Designing a minibinder against a Brachyspira hemerythrin-related protein

How can a small protein hold on to a helical surface where oily side chains lie among charged and polar ones? Covering nonpolar groups is generally favorable, but polar groups that lose their water need new partners. That is the problem this site on a hemerythrin-related protein from Brachyspira poses for a 65-residue minibinder.

The target, possibly one domain of the full protein: MNDTEKNIDVVEEENDSELFIKWRPIYETKHKIIDSQHKELVNIINELYLSTINNSNDTNGAFIKAVKKCIDYTQYHFKTEEKIMDLINYSDAENHKAMHKNFCMELVNQIRKYEEGQPFVANKFLKYLKDWLLEHIAFRDKIFVDEVITYLKKNNI

The starting binder: MTIFERLSPAALIIVKEWKENGGTEELLQRLIRKQIDKLEKQGKISKEDIRALRDLVEFLVVSIQ

All structures and binding effects here are computed predictions, not measurements. Each round makes a mutation in the reference, meaning the best design so far.

Round 1. Binder F4, in helix 1, rests against target K83 and D86. Briefly, what does F4L do to binding? Result: It is predicted to impair it severely. Leucine only grazes those residues, and binder T2 loses its hydrogen bond to target D86. The smaller side chain probably cannot cover the surface that the ring does.

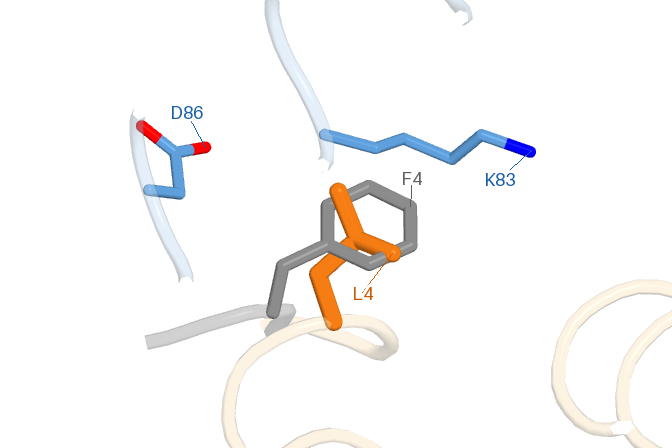
F4L beside target K83 and D86, with the old side chain gray, the new one orange and target residues blue. In every panel, a dashed line is a polar contact in that particular model; the text follows the consensus of the predictions, so the two can differ.

Round 2. Binder S8, in helix 1, touches target L87. Does S8L reduce the binder's affinity? Result: Yes, predicted affinity falls sharply. The variant cannot be placed reliably on the target, so there are no new contacts to explain why. Leucine's branched shape may fit poorly here.

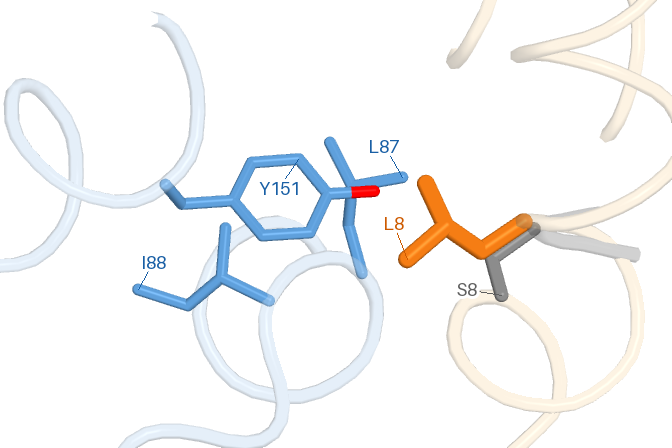
S8L overlaid on the reference pose, with target L87, I88 and Y151.

Round 3. Binder T2, in a loop, lies against target D86 and hydrogen-bonds to it. Does T2N affect binding? Result: It seems to, as modelled binding weakens greatly. Asparagine finds no lasting partner, and binder S8, K19 and F59 also lose contacts. Such scattered losses suggest a disturbance beyond the local hydrogen bond.

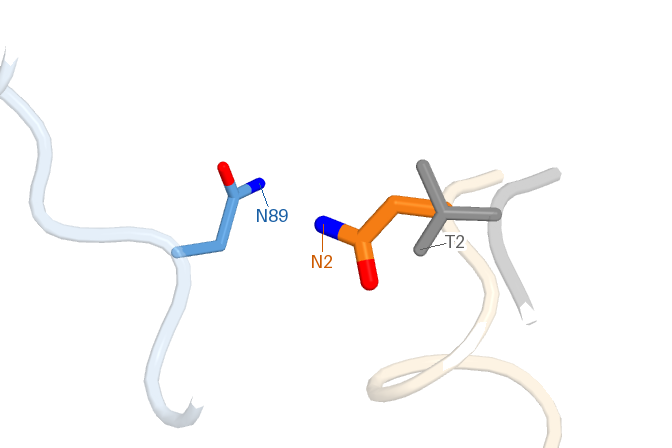
T2N near target N89, with the old binder overlaid on the new pose.

Round 4. Binder F59, in helix 3, nestles among target H31, I33, I84, L87 and V148. Is binding better after F59L, or not? Result: Not better; it is predicted to be worse. The binder sits differently, and leucine makes no consistent target contact. This largely nonpolar patch may need the broad ring to hold the helix in place.

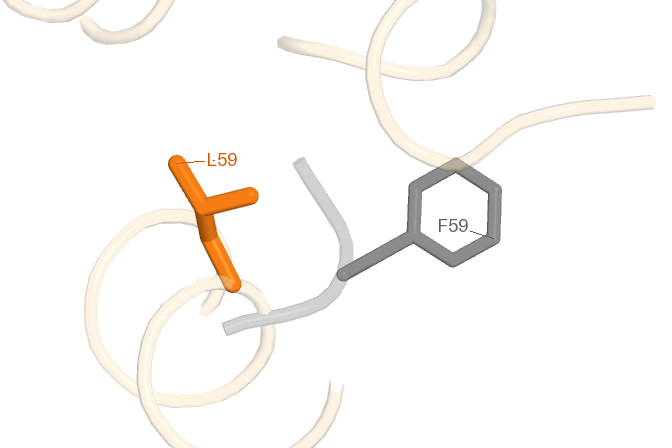
F59L with the old binder overlaid on the new pose and no target residue close enough to draw.

Round 5. Binder L12, in helix 1, leans on target Y151 and N155. If L12Q is introduced, what happens to binding? Result: Predicted binding decreases steeply. No trustworthy bound arrangement emerges, so the cause is uncertain, but a polar amide is generally costlier to bury than leucine.

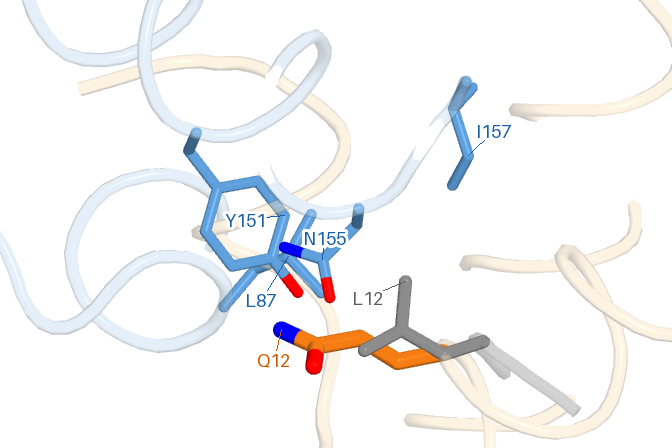
L12Q overlaid on the reference pose, with target L87, Y151, N155 and I157.

Round 6. Binder E5, in helix 1, touches target D86, bringing negative charges together. Is E5K an improvement over the reference? Result: No, it is computed to be on par. Lysine keeps the contact and removes the like-charge pairing. Water may already screen that repulsion, leaving little to gain, and glutamate stays.

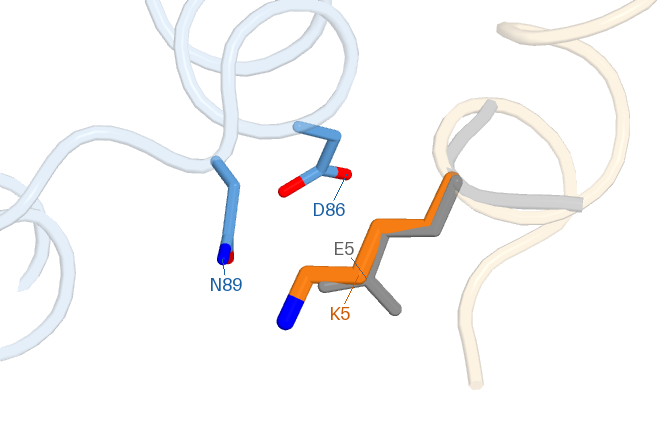
E5K with target D86 and N89.

Round 7. Binder R51, in helix 3, has no regular contact with the target. In short, how does R51K bear on binding? Result: It improves predicted binding, and the variant becomes the reference. Lysine has no steady partner either. Elsewhere, binder S8 gains a hydrogen bond to the backbone of target L87, binder K16 meets target I157, and binder L56 meets target K83. Binder L12 and K16 leave target N155, and the like-charge pairing of binder E5 with target D86 disappears. The benefit looks indirect, though the contacts do not show how lysine causes it.

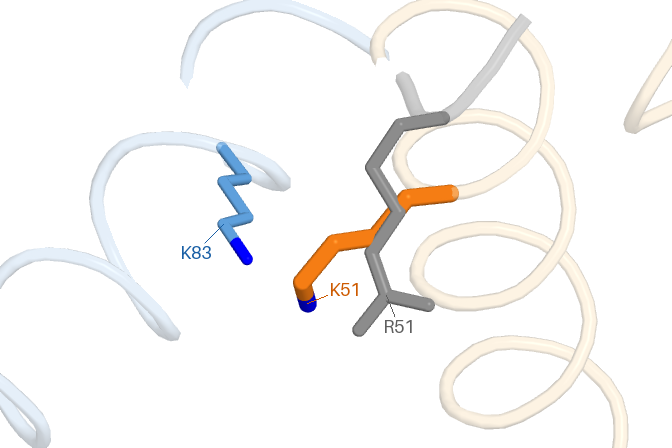
R51K with target K83.

Round 8. Binder F59 now sits among target H31, I33, I34, T80 and I84, its backbone hydrogen-bonded to that histidine. Does F59Y lower affinity? Result: Yes, a large drop is predicted. The complex has no dependable arrangement to inspect. Tyrosine adds only a hydroxyl, which may lack room or a polar partner in this patch.

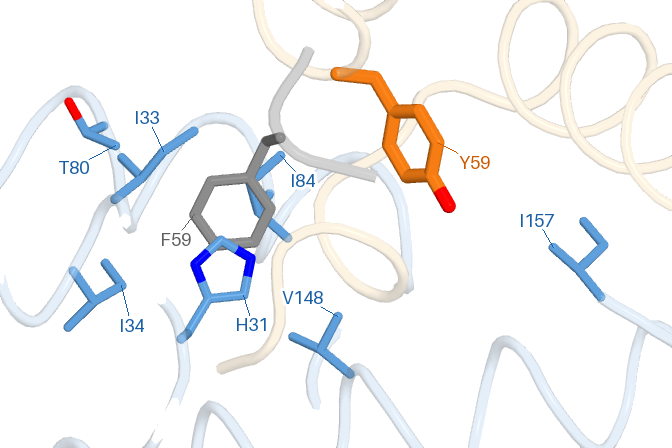
F59Y overlaid on the reference pose, with target residues including H31, I33, I34, T80 and I84.

Round 9. Binder S63, in helix 3, hydrogen-bonds to target H31 through both side chain and backbone. Does S63G change how well the binder holds on? Result: Apparently so, with modelled binding much weaker. Only the backbone bond survives, and binder L60 loses touch with target L152, among other shifts. The missing hydroxyl and glycine's tendency to loosen helices could both contribute.

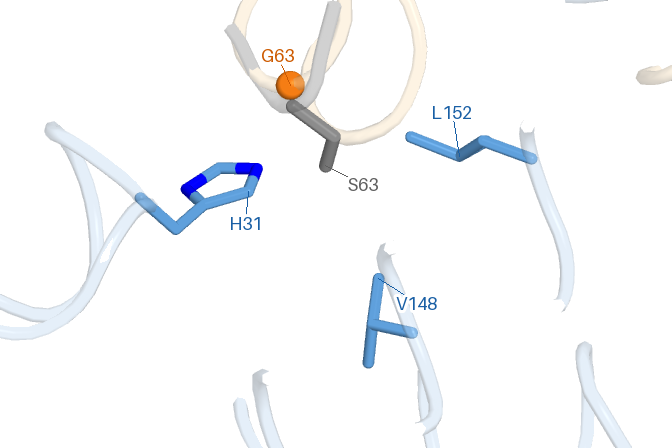
S63G with target H31, V148 and L152.

Round 10. Binder S8 now touches target L87 and hydrogen-bonds to its backbone. Is binding better after S8W? Result: Better, yes, in the prediction, and S8W joins R51K in the reference. Tryptophan lies against target L87 and Y151 and hydrogen-bonds to the latter. Binder F4 and E5 also reach target L87, while binder T2 and E5 let go of target D86. Since leucine fared badly here, albeit before R51K, the flat ring and its hydrogen bond probably matter more than oiliness alone.

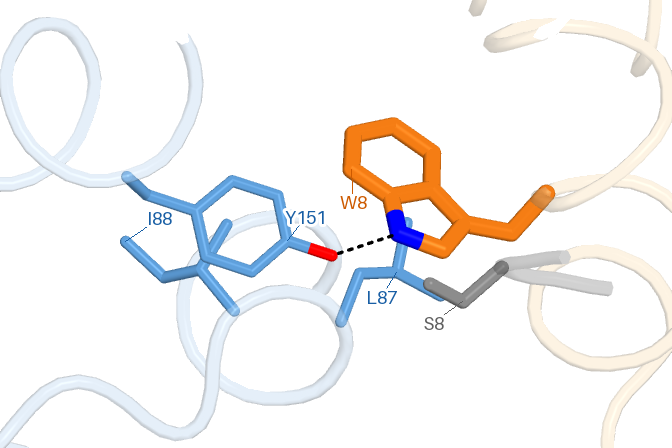
S8W with target L87, I88 and Y151.

Round 11. Binder D55, in helix 3, pairs with target K83 in the starting design but has no stable partner now. What happens to binding with D55E? Result: Predicted binding stays put, and so does the reference. The longer glutamate forms a salt bridge with target K83, but the cost of shedding water and ordering flexible side chains may cancel the benefit.

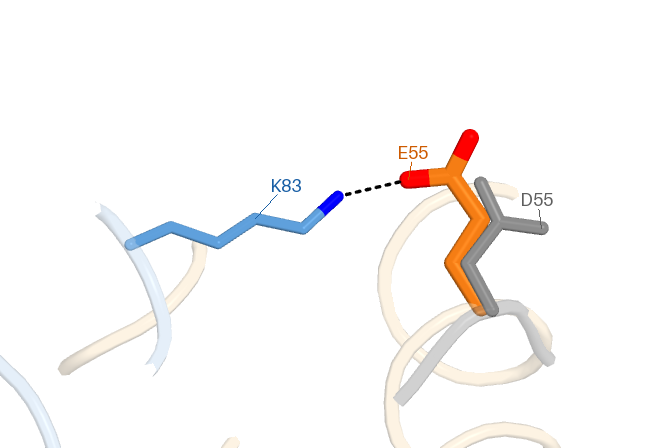
D55E with target K83.

Round 12. Binder F4 now lies across target K83 and L87. Does F4Y improve on the reference? Result: No, the two are modelled as about equal, and phenylalanine stays. Tyrosine touches the same residues. Together with F4L, this suggests that the aromatic ring is what counts, with a hydroxyl tolerated.

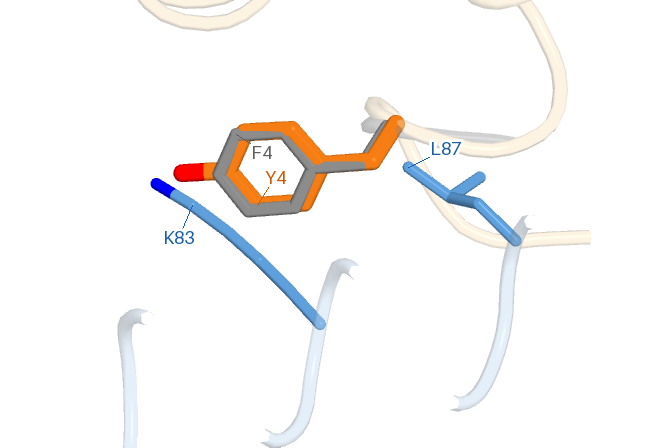
F4Y with target K83 and L87.

Round 13. Binder P9, in helix 1, makes no sustained target contact. Put simply, what is the effect of P9A? Result: It badly impairs predicted binding. Alanine also stays clear of the target, and binder E5 parts from target L87, which hardly explains so large an effect. Proline may set the local backbone shape beside binder W8.

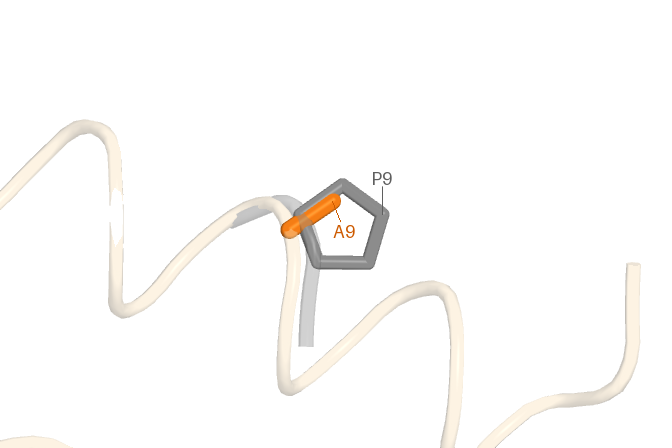
P9A, with no target residue near enough to draw.

Round 14. Binder S46 lies in a loop with no lasting hold on the target. Does S46T reduce affinity? Result: No, expected affinity is about the same, and serine is kept. Threonine likewise finds no partner, although binder K19 now leans on target I157. An extra methyl group away from the interface probably matters little.

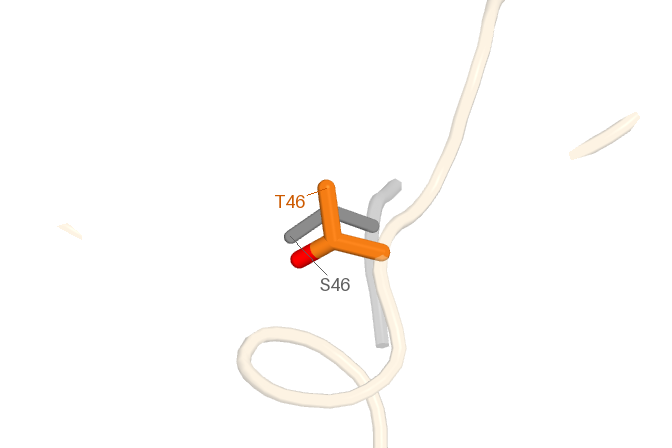
S46T, with no target residue within drawing range.

Round 15. Binder I64, in helix 3, contacts target L152 and I157. Does I64V affect binding? Result: It doesn't appear to in the prediction, so isoleucine remains. Valine touches target I157 but no longer L152, suggesting some slack at this end of the helix.

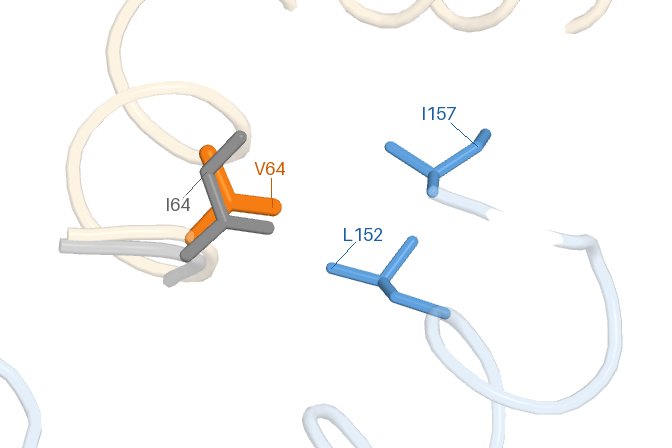
I64V with target L152 and I157.

Round 16. Binder K19, in helix 1, hydrogen-bonds to the backbone of target I157. Is binding better after K19R, or not? Result: Not better; computed binding is essentially unchanged, and lysine stays. Arginine bonds to the backbone of target N156 and I157, and both it and binder V15 rest against that isoleucine. Extra contacts with a possibly mobile chain end may be worth little.

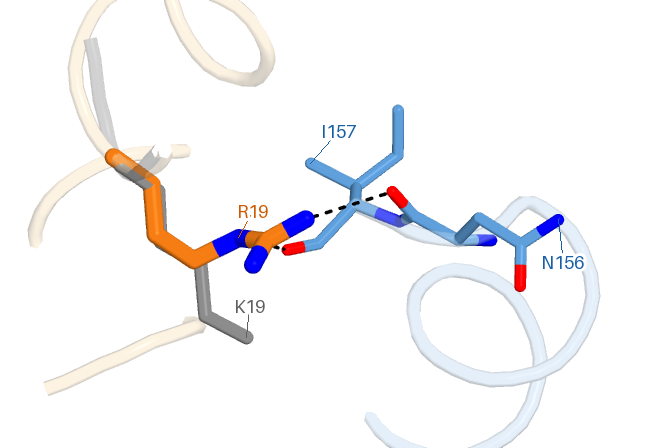
K19R with target N156 and I157.

Round 17. Binder A52, in helix 3, has no consistent target partner. If A52V is introduced, where does that leave binding? Result: Predicted binding holds level, and the mutation is not kept. Valine does not engage the target either, so its added bulk presumably contributes nothing to the interface.

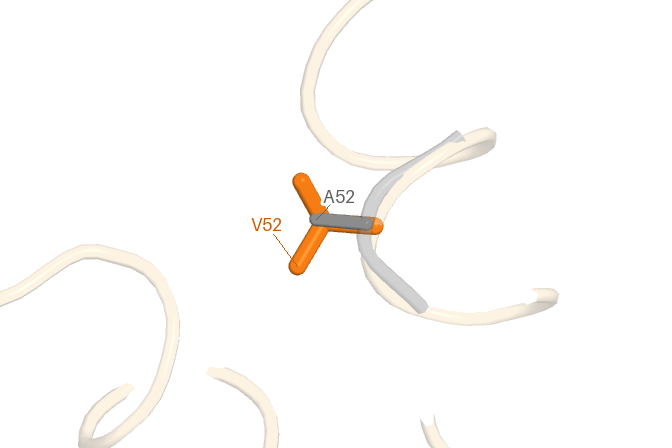
A52V, with no target residue close enough to show.

Round 18. Binder L12 now rests on target I157. Is the L12E variant an improvement over the reference? Result: No, it is predicted to be a large step backward. Glutamate only brushes target N155 and I157. Binder W8 loses its packing and hydrogen bond with target Y151 and meets target L152 and I157 instead. As with L12Q, a polar side chain seems a poor substitute for leucine.

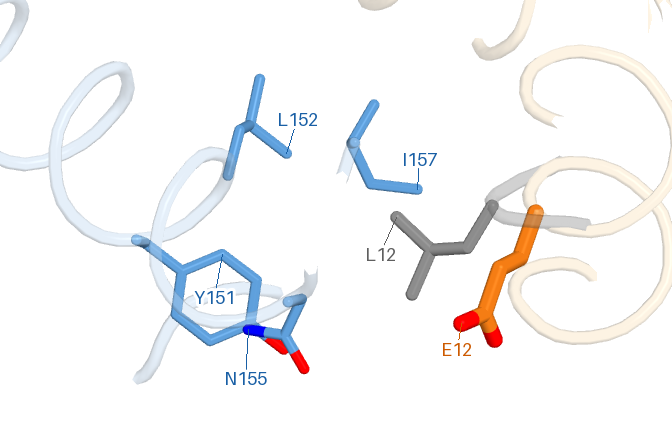
L12E with target Y151, L152, N155 and I157.

The best design overall carries R51K+S8W and is predicted to bind better than the start, with a confidently modelled interface: MTIFERLWPAALIIVKEWKENGGTEELLQRLIRKQIDKLEKQGKISKEDIKALRDLVEFLVVSIQ

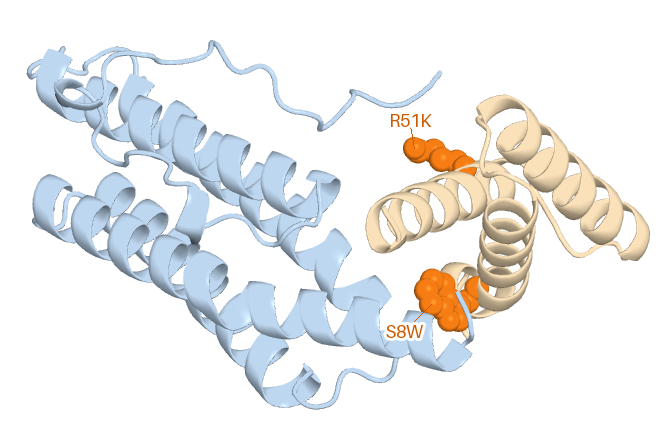
The final complex, with the target pale blue, the binder pale orange and the side chains changed by R51K+S8W as orange spheres.

What does this target want from a binder? The predictions favor nonpolar packing from helices 1 and 3, supported by well-placed hydrogen bonds. On helix 3, they favor phenylalanine at 59 against target H31, I33, I34, T80 and I84, and serine at 63 to bond with target H31. On helix 1, they favor an aromatic ring at 4 over target K83 and L87, tryptophan at 8 against target L87 and Y151, and nonpolar leucine at 12 beside target I157. Binder P9 and K51 are also preferred, although neither holds the target directly.

The predictions argue against leucine at binder positions 4, 8 and 59, tyrosine at 59, glutamine or glutamate at 12, glycine at 63, alanine at 9 and, at least in the starting design, asparagine at 2. Reversing the charge at 5, adding a salt bridge at 55 or extending the hydrogen bonding at 19 brings no predicted gain, so side-chain fit at the main packing positions appears to matter more than extra charged contacts.